Side-chain swaps in a nanobody directed at IQGAP1

The site on the Ras GTPase-activating-like protein IQGAP1 posed a problem of mixed chemistry. Its helices and loops placed methionine, valine and aromatic side chains beside glutamates, so a binder had to cover nonpolar surface while accommodating charges that are costly to remove from water.

Target sequence: MCCLFELLGLAAVTRINAAIRMGNSEKTMAEMMNPEAQLPEVYAFAADLYQKELATLQQQSHDGNLTHLELSVAVEMFSSVALINRALDSGDVSTVWKQ

Starting nanobody (VHH, 116 residues): QVQLQESGGGLVQAGGSLRLSCVASGRTSGIHVMVWFRQAPGKERKFVAAISGTLTFYAESVKGRFTISRDNAKNTVHLQMNSLKPEDTAVYYCHSRDRSTKEHYWGKGTQVTVSS

Backbone model:
Amino acid sequence: MCCLFELLGLAAVTRINAAIRMGNSEKTMAEMMNPEAQLPEVYAFAADLYQKELATLQQQSHDGNLTHLELSVAVEMFSSVALINRALDSGDVSTVWKQ
Amino acid sequence: QVQLQESGGGLVQAGGSLRLSCVASGRTSGIHVMVWFRQAPGKERKFVAAISGTLTFYAESVKGRFTISRDNAKNTVHLQMNSLKPEDTAVYYCHSRDRSTKEHYWGKGTQVTVSS
Repeated sequence: MCCLFELLGLAAVTRINAAIRMGNSEKTMAEMMNPEAQLPEVYAFAADLYQKELATLQQQSHDGNLTHLELSVAVEMFSSVALINRALDSGDVSTVWKQ
Repeated sequence: QVQLQESGGGLVQAGGSLRLSCVASGRTSGIHVMVWFRQAPGKERKFVAAISGTLTFYAESVKGRFTISRDNAKNTVHLQMNSLKPEDTAVYYCHSRDRSTKEHYWGKGTQVTVSS
């Protein structure tokens, strides 16, 4: 381990996995929003989606922990779906519809 | 600038199968998440399935019947639809979002009609 960023990132991933196991969507969201986690953008309105689906992935993982890569891929996918679903639900689709 | 083109729609009897394809072209290097949505007549567009890398995610109404997959060599995403029901009748749209520019891209859609 040669730099502080890498050490902080590992600690952040550890805290995220612990929060997911606790089942508290607000705590999981707070840990994911920590800049040290270095995750794709996380949206507070989707907290329950992240908690539910990340817990499922965690349960299916080899050792009960999601890696930083696995978290990053999942968060990007769930965020993409969540953004569009919110736009559809609100009726303000101009930001997600392009010709 | 990315173009998405869906294909594979058609008319099928209930219980039948269809396979949809979505081909991405243009500057696809920032495209990582591919999503299928559908819009039934008179209803709002709804999420169906998503894929990023090998990770997949499905709407509850299609779990176990639909399978999303990706052929990265061809920049193509497929939606295998089995055990089709009349309720699956809709225009199916492919969607992607560029990771860096945050631009959203949609195809023109492909019609799926499931007759009883």

All structures and outcomes were computed, and none was measured experimentally. Each step applied one or more swaps to the template, meaning the best design up to that point. Residues were numbered sequentially along each chain, without an antibody numbering scheme. Swaps always refer to the binder, whose three variable loops are CDR1, CDR2 and CDR3.

Step 1. T56V in CDR2 was combined with R99Y in CDR3. Binder T56 had only grazed target M77, whereas R99 had formed a salt bridge with target E76. The pair was predicted to be strongly unfavorable for binding. The variant could not be placed reliably on the target, so the lost charge pairing was only a possible cause.

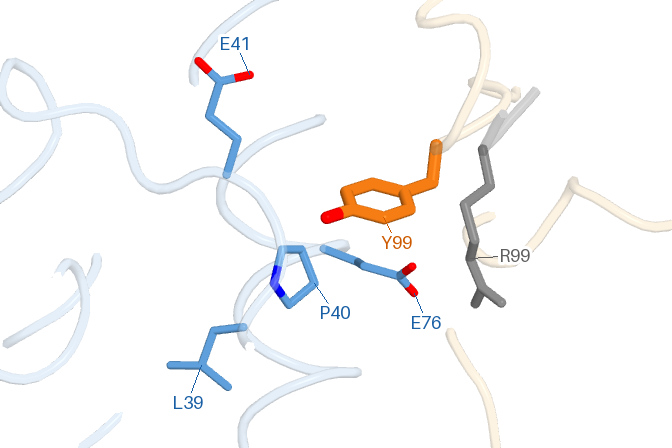
R99Y is shown near target L39, P40, E41 and E76, with the old side chain in gray, the new one in orange and target residues in blue. Here and below, any dashes link polar atoms that lie close in one sampled model; some don't hold up in repeat predictions, and the text doesn't count them.

Step 2. F57T in CDR2 accompanied R99S. Binder F57 had lain against target L49, E53, M77, F78 and V81, and R99 against target E76. Following these swaps, the modelled complex was much less stable. T57 reached only target M77 and F78, and S99 scarcely met E76. Binder H32 gained a hydrogen bond to that glutamate, which apparently did not compensate.

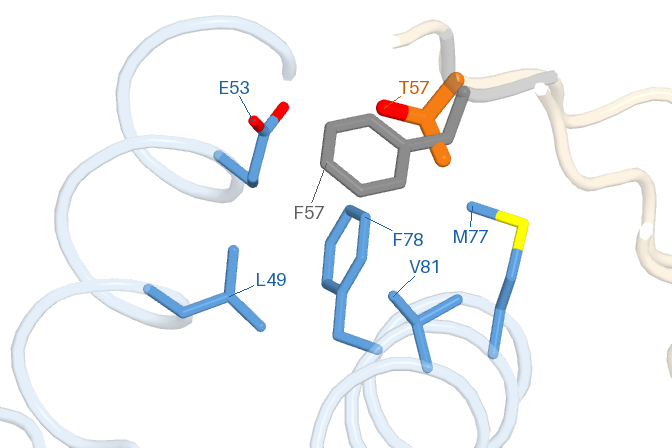
F57T is shown with target L49, E53, M77, F78 and V81.

Step 3. S52P and F57L altered CDR2, where S52 had rested on target M77 and F57 had covered the patch around target F78. The computed binding call was a large loss. No dependable arrangement of the complex emerged. Proline may have distorted the loop at position 52, but its effect was not separated from that of leucine.

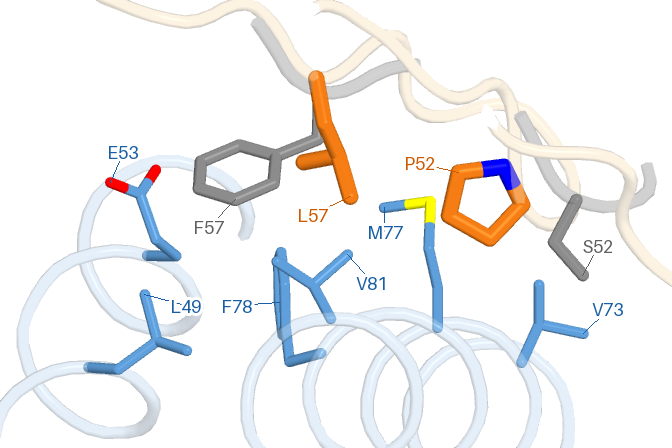
F57L and S52P are laid onto the template's pose beside target L49, E53, V73, M77, F78 and V81.

Step 4. S52M and L55M placed methionines in CDR2. Both original residues had touched target M77, and L55 had also reached target L57, V73 and A74. The swaps yielded a binder predicted to grip far less firmly than the template. Its position on the target was uncertain, leaving no contacts from which to explain the result.

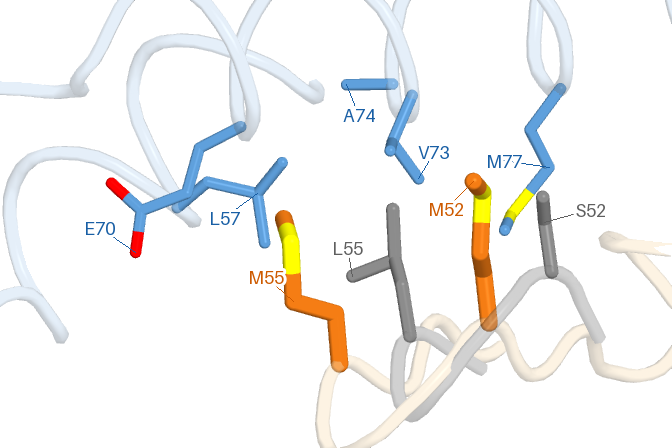
L55M and S52M are shown with target L57, E70, V73, A74 and M77.

Step 5. V35T, I51N and R99I changed one residue in each CDR. V35 had contacted target V81, I51 had brushed target M77, and R99 had paired with target E76. Given these swaps, the variant was expected to fall far short of the template in binding. The binder shifted, leaving T35 and I99 in marginal contact and N51 without a steady partner. Losing both nonpolar packing and a positive charge plausibly contributed.

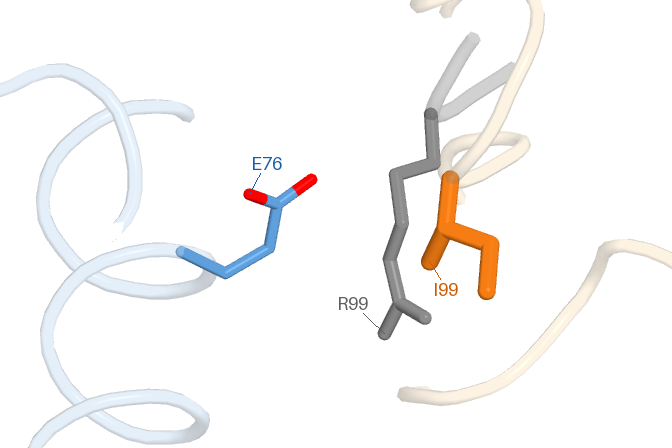
R99I is shown with target E76.

Step 6. S52Y was paired with H95T in CDR3, replacing residues that had sat against target M77 and I84, respectively. The predicted effect on binding was strongly unfavorable. Y52 spread over target V73, E76 and M77 and hydrogen-bonded to E76, while T95 hardly reached target I84. Binder H104 also lost target V96. The added tyrosine contacts evidently did not offset the other changes.

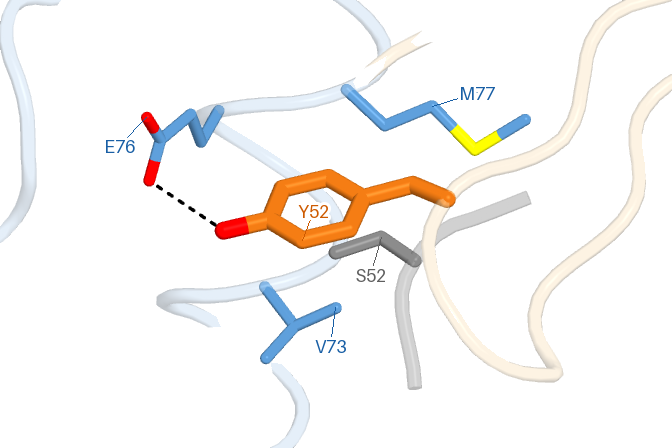
S52Y is shown with target V73, E76 and M77.

Step 7. L55F, F57T and H104F were made together. Binder L55 and F57 had shared target M77 and its surroundings, and H104 in CDR3 had touched target V96. After these swaps, the complex was computed to be far less stable. No trustworthy binding geometry was found, and no single swap could be blamed.

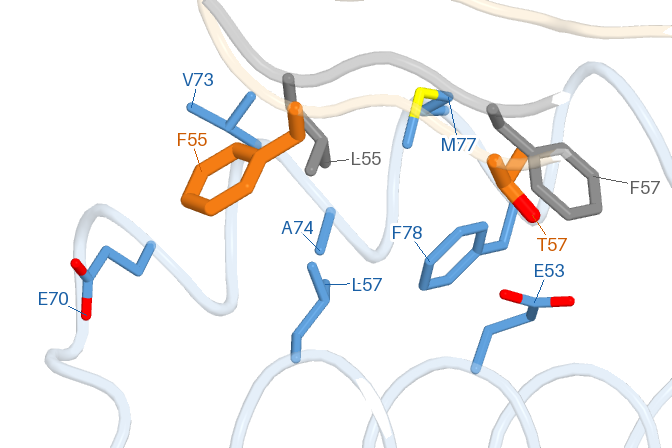
F57T and L55F are shown with target E53, L57, E70, V73, A74, M77 and F78.

Step 8. V35Q alone replaced the CDR1 valine that had leaned on target V81. The predicted binding call was essentially no change, and the starting design remained the template. Q35 contacted target S80 and V81 and hydrogen-bonded to the S80 backbone, while binder R97 gained target L83. The new bond may only have repaid the cost of removing an amide from water.

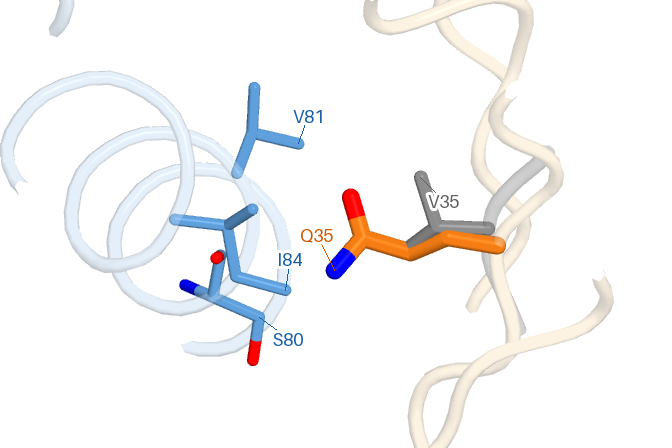
V35Q is shown with target S80, V81 and I84.

Step 9. S52G removed the small side chain that had rested on target M77. It yielded a binder predicted to grip more firmly, and this became the template. G52 only skimmed target V73 and M77, but binder R97 gained a hydrogen bond to target Y43 and contact with L83. Binder V33 lost target S80, and F37 lost target L88. Glycine's small size or backbone freedom may have let the binder settle more favorably.

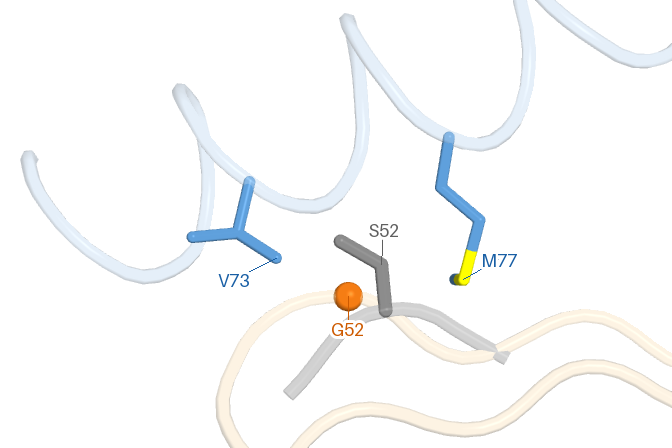
S52G is shown with target V73 and M77.

Step 10. F57Y, R97N and R99W were applied to the G52 template. F57 had covered the patch around target F78, R97 had engaged target Y43 and L83, and R99 had paired with target E76. The variant was expected to bind far less well than the template. Y57 hydrogen-bonded to target E53 and W99 to target E76, but N97 kept neither of the arginine's partners. Removing both CDR3 arginines may have outweighed the new bonds.

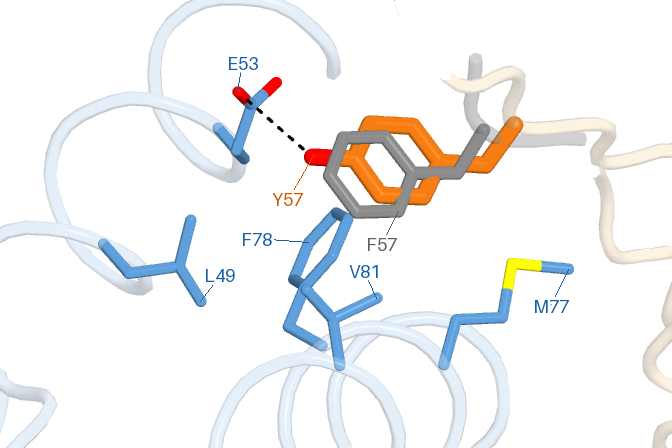
F57Y is shown with target L49, E53, M77, F78 and V81.

Step 11. R99K exchanged the arginine salt-bridged to target E76 for another cation. The swap had no appreciable predicted effect on binding and was not carried forward. K99 still lay against E76, though without the salt bridge. This suggested that a long, positive side chain near the glutamate sufficed even without close pairing.

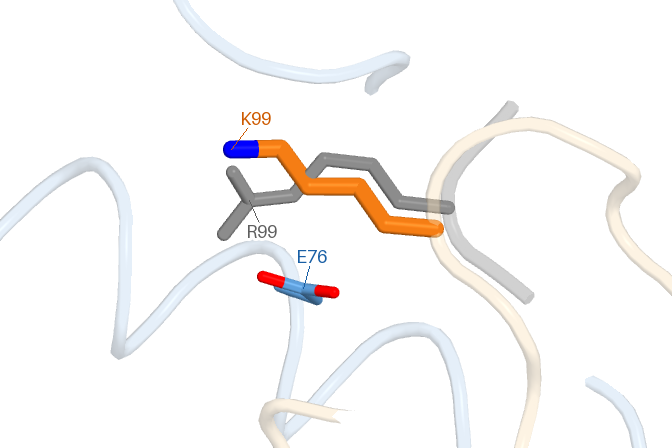
R99K is shown with target E76.

Step 12. V33L enlarged a CDR1 residue that had been seated against target E76 and M77. Following this swap, the modelled complex was much less stable. The binder no longer adopted a well-defined position. Since both side chains were nonpolar, the likely cause was shape, with leucine too long for the space that valine had filled.

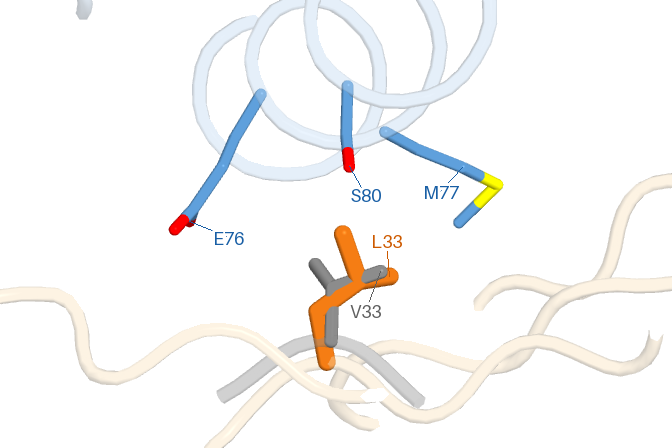
V33L is shown with target E76, M77 and S80.

Step 13. G52D and F57N were combined with Y105H in CDR3. G52 had skimmed target V73 and M77, F57 had covered the adjoining, largely nonpolar patch, and Y105 had lacked a steady partner. The computed binding call was a large loss. No reliable complex was obtained, although an acid and an amide would plausibly have been poor matches for that surface.

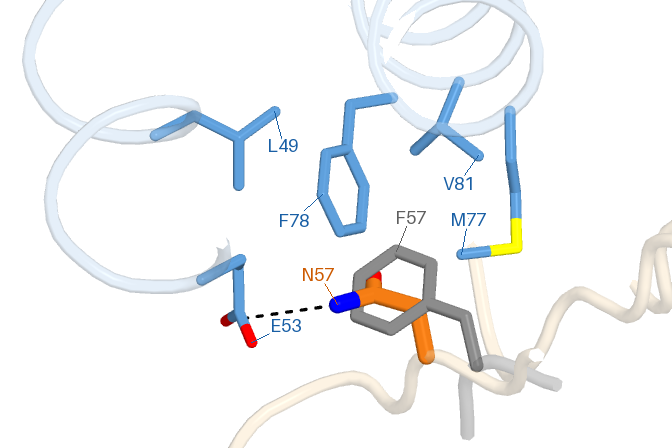
F57N is shown with target L49, E53, M77, F78 and V81.

Step 14. R97H replaced the CDR3 arginine that had hydrogen-bonded to target Y43 and lain along L83. The resulting binder was predicted to grip far less firmly than the template. H97 lost both interactions and only brushed target E76. Histidine, shorter and mostly uncharged, probably lacked the reach to substitute.

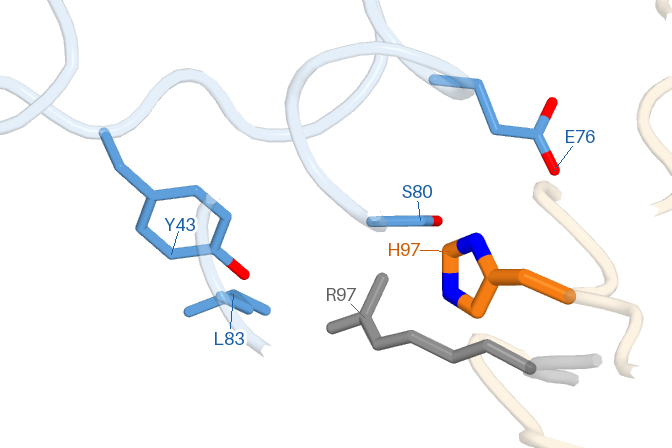
R97H is shown with target Y43, E76, S80 and L83.

Step 15. G53A in CDR2 joined F57M and R99K. G53 had grazed target V73, F57 had spanned target L49, E53, M77, F78 and V81, and R99 had paired with target E76. Given these swaps, binding was expected to fall well below that of the template. M57 gave up target L49, binder R97 left target Y43 and L83, and binder E44 approached the like-charged target D89. Because R99K alone had been neutral, the CDR2 swaps or the combination were the likelier cause.

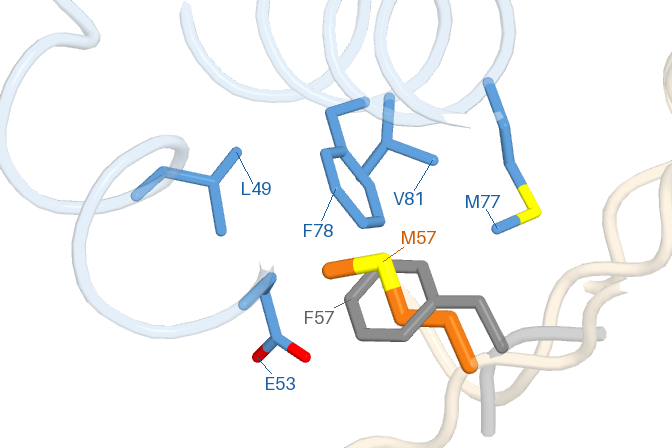
F57M is shown with target L49, E53, M77, F78 and V81.

Step 16. R97F put a nonpolar ring in place of the arginine that had engaged target Y43 and L83. The swap was computed to be strongly unfavorable for binding. F97 made only glancing contact with target E76 and S80, and binder V35 lost target V81. Together with step 14, this suggested that a ring could not replace arginine's length, charge and hydrogen bonding.

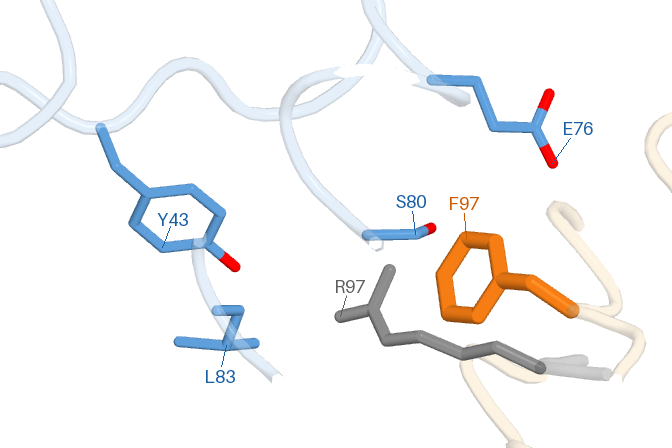
R97F is shown with target Y43, E76, S80 and L83.

Step 17. H32R in CDR1, F57P in CDR2 and K102Y in CDR3 were combined. H32 and K102 had lightly touched target E76 and E41, respectively, and F57 had covered the patch around target F78. Following these swaps, the complex was predicted to be more stable, and the variant became the template. R32 salt-bridged to target E76 and contacted V73, P57 retained only target M77 and F78, and Y102 stayed peripheral. Binder R97 lost target L83 but kept Y43. The added charge pair was a plausible source of the gain, though no swap was isolated.

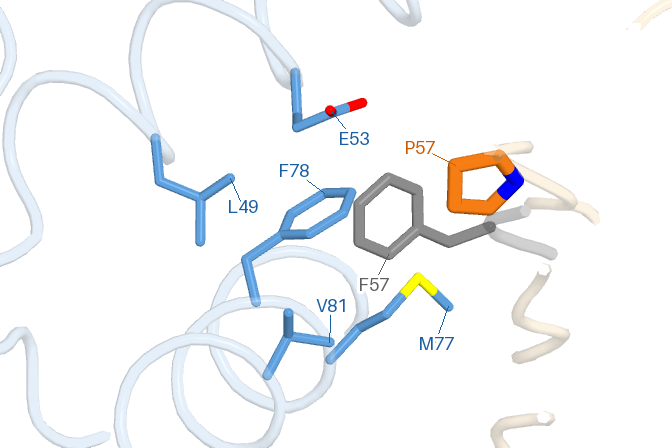
F57P is shown with target L49, E53, M77, F78 and V81.

Step 18. V35I in CDR1 and T54S in CDR2 altered residues that, in this template, had only grazed target V81 and E70, respectively. The predicted binding call was a gain, and both swaps were kept. I35 lightly met target M77, S80 and V81, S54 remained marginal, and binder L55 gained packing against target M77. Isoleucine may have filled space better, but these small contact changes did not clearly explain the result.

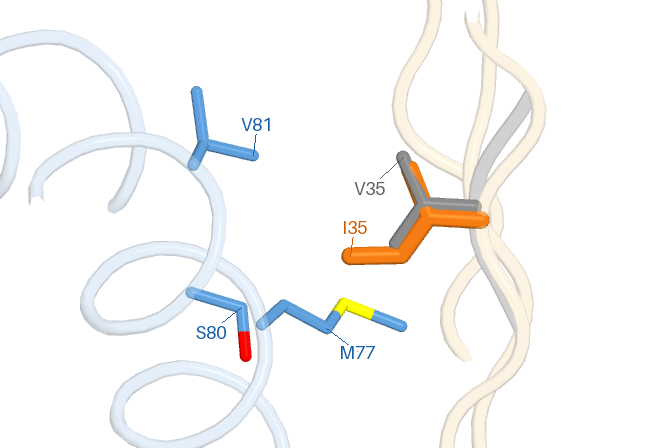
V35I is shown with target M77, S80 and V81.

The design from step 18 was the best overall and was predicted to bind far better than the starting nanobody. It carried H32R, V35I, S52G, T54S, F57P and K102Y, and its interface was modelled with confidence.

Final sequence: QVQLQESGGGLVQAGGSLRLSCVASGRTSGIRVMIWFRQAPGKERKFVAAIGGSLTPYAESVKGRFTISRDNAKNTVHLQMNSLKPEDTAVYYCHSRDRSTYEHYWGKGTQVTVSS

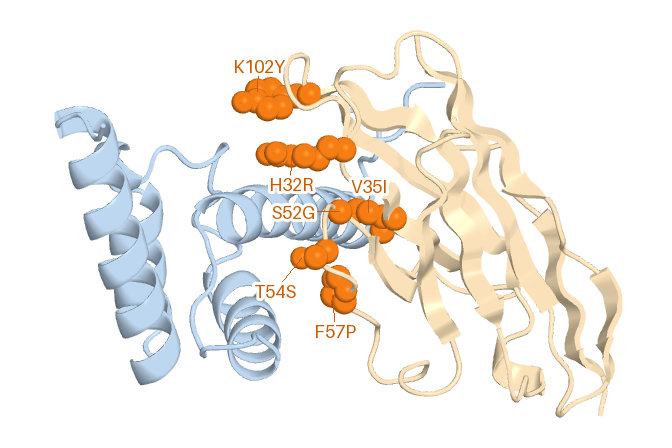
The whole final complex is shown with the target in pale blue, the binder in pale orange and the side chains that differ from the start as orange spheres.

Overall, the predictions favored nonpolar coverage of the target helix running through V73, M77, V81 and I84. Binder V33, A50, L55 and P57 surrounded target M77, while framework F37 and F47 covered target V81, and F37 and H95 met target I84. Binder R45, H104 and W106 engaged the target loop at V96 and W97, with W106 hydrogen-bonding to the V96 backbone. The framework residues were never varied, so their importance was inferred from contacts alone.

Around this core, the predictions favored long, positive side chains on the binder: arginine at 32 and arginine or lysine at 99 beside target E76, and arginine at 97 reaching target Y43. They favored compact residues near target M77, namely glycine at binder position 52 and valine at 33. Position 35 was more tolerant, accepting glutamine or isoleucine, and position 57 did not require an aromatic ring, at least when proline arrived with R32 and Y102.

The clearest changes to avoid were leucine at binder position 33 and histidine or phenylalanine at 97. Residues larger than serine at 52 and uncharged residues at 99 also fared poorly, though always alongside other swaps. An additional hydrogen bond did not by itself ensure better predicted binding.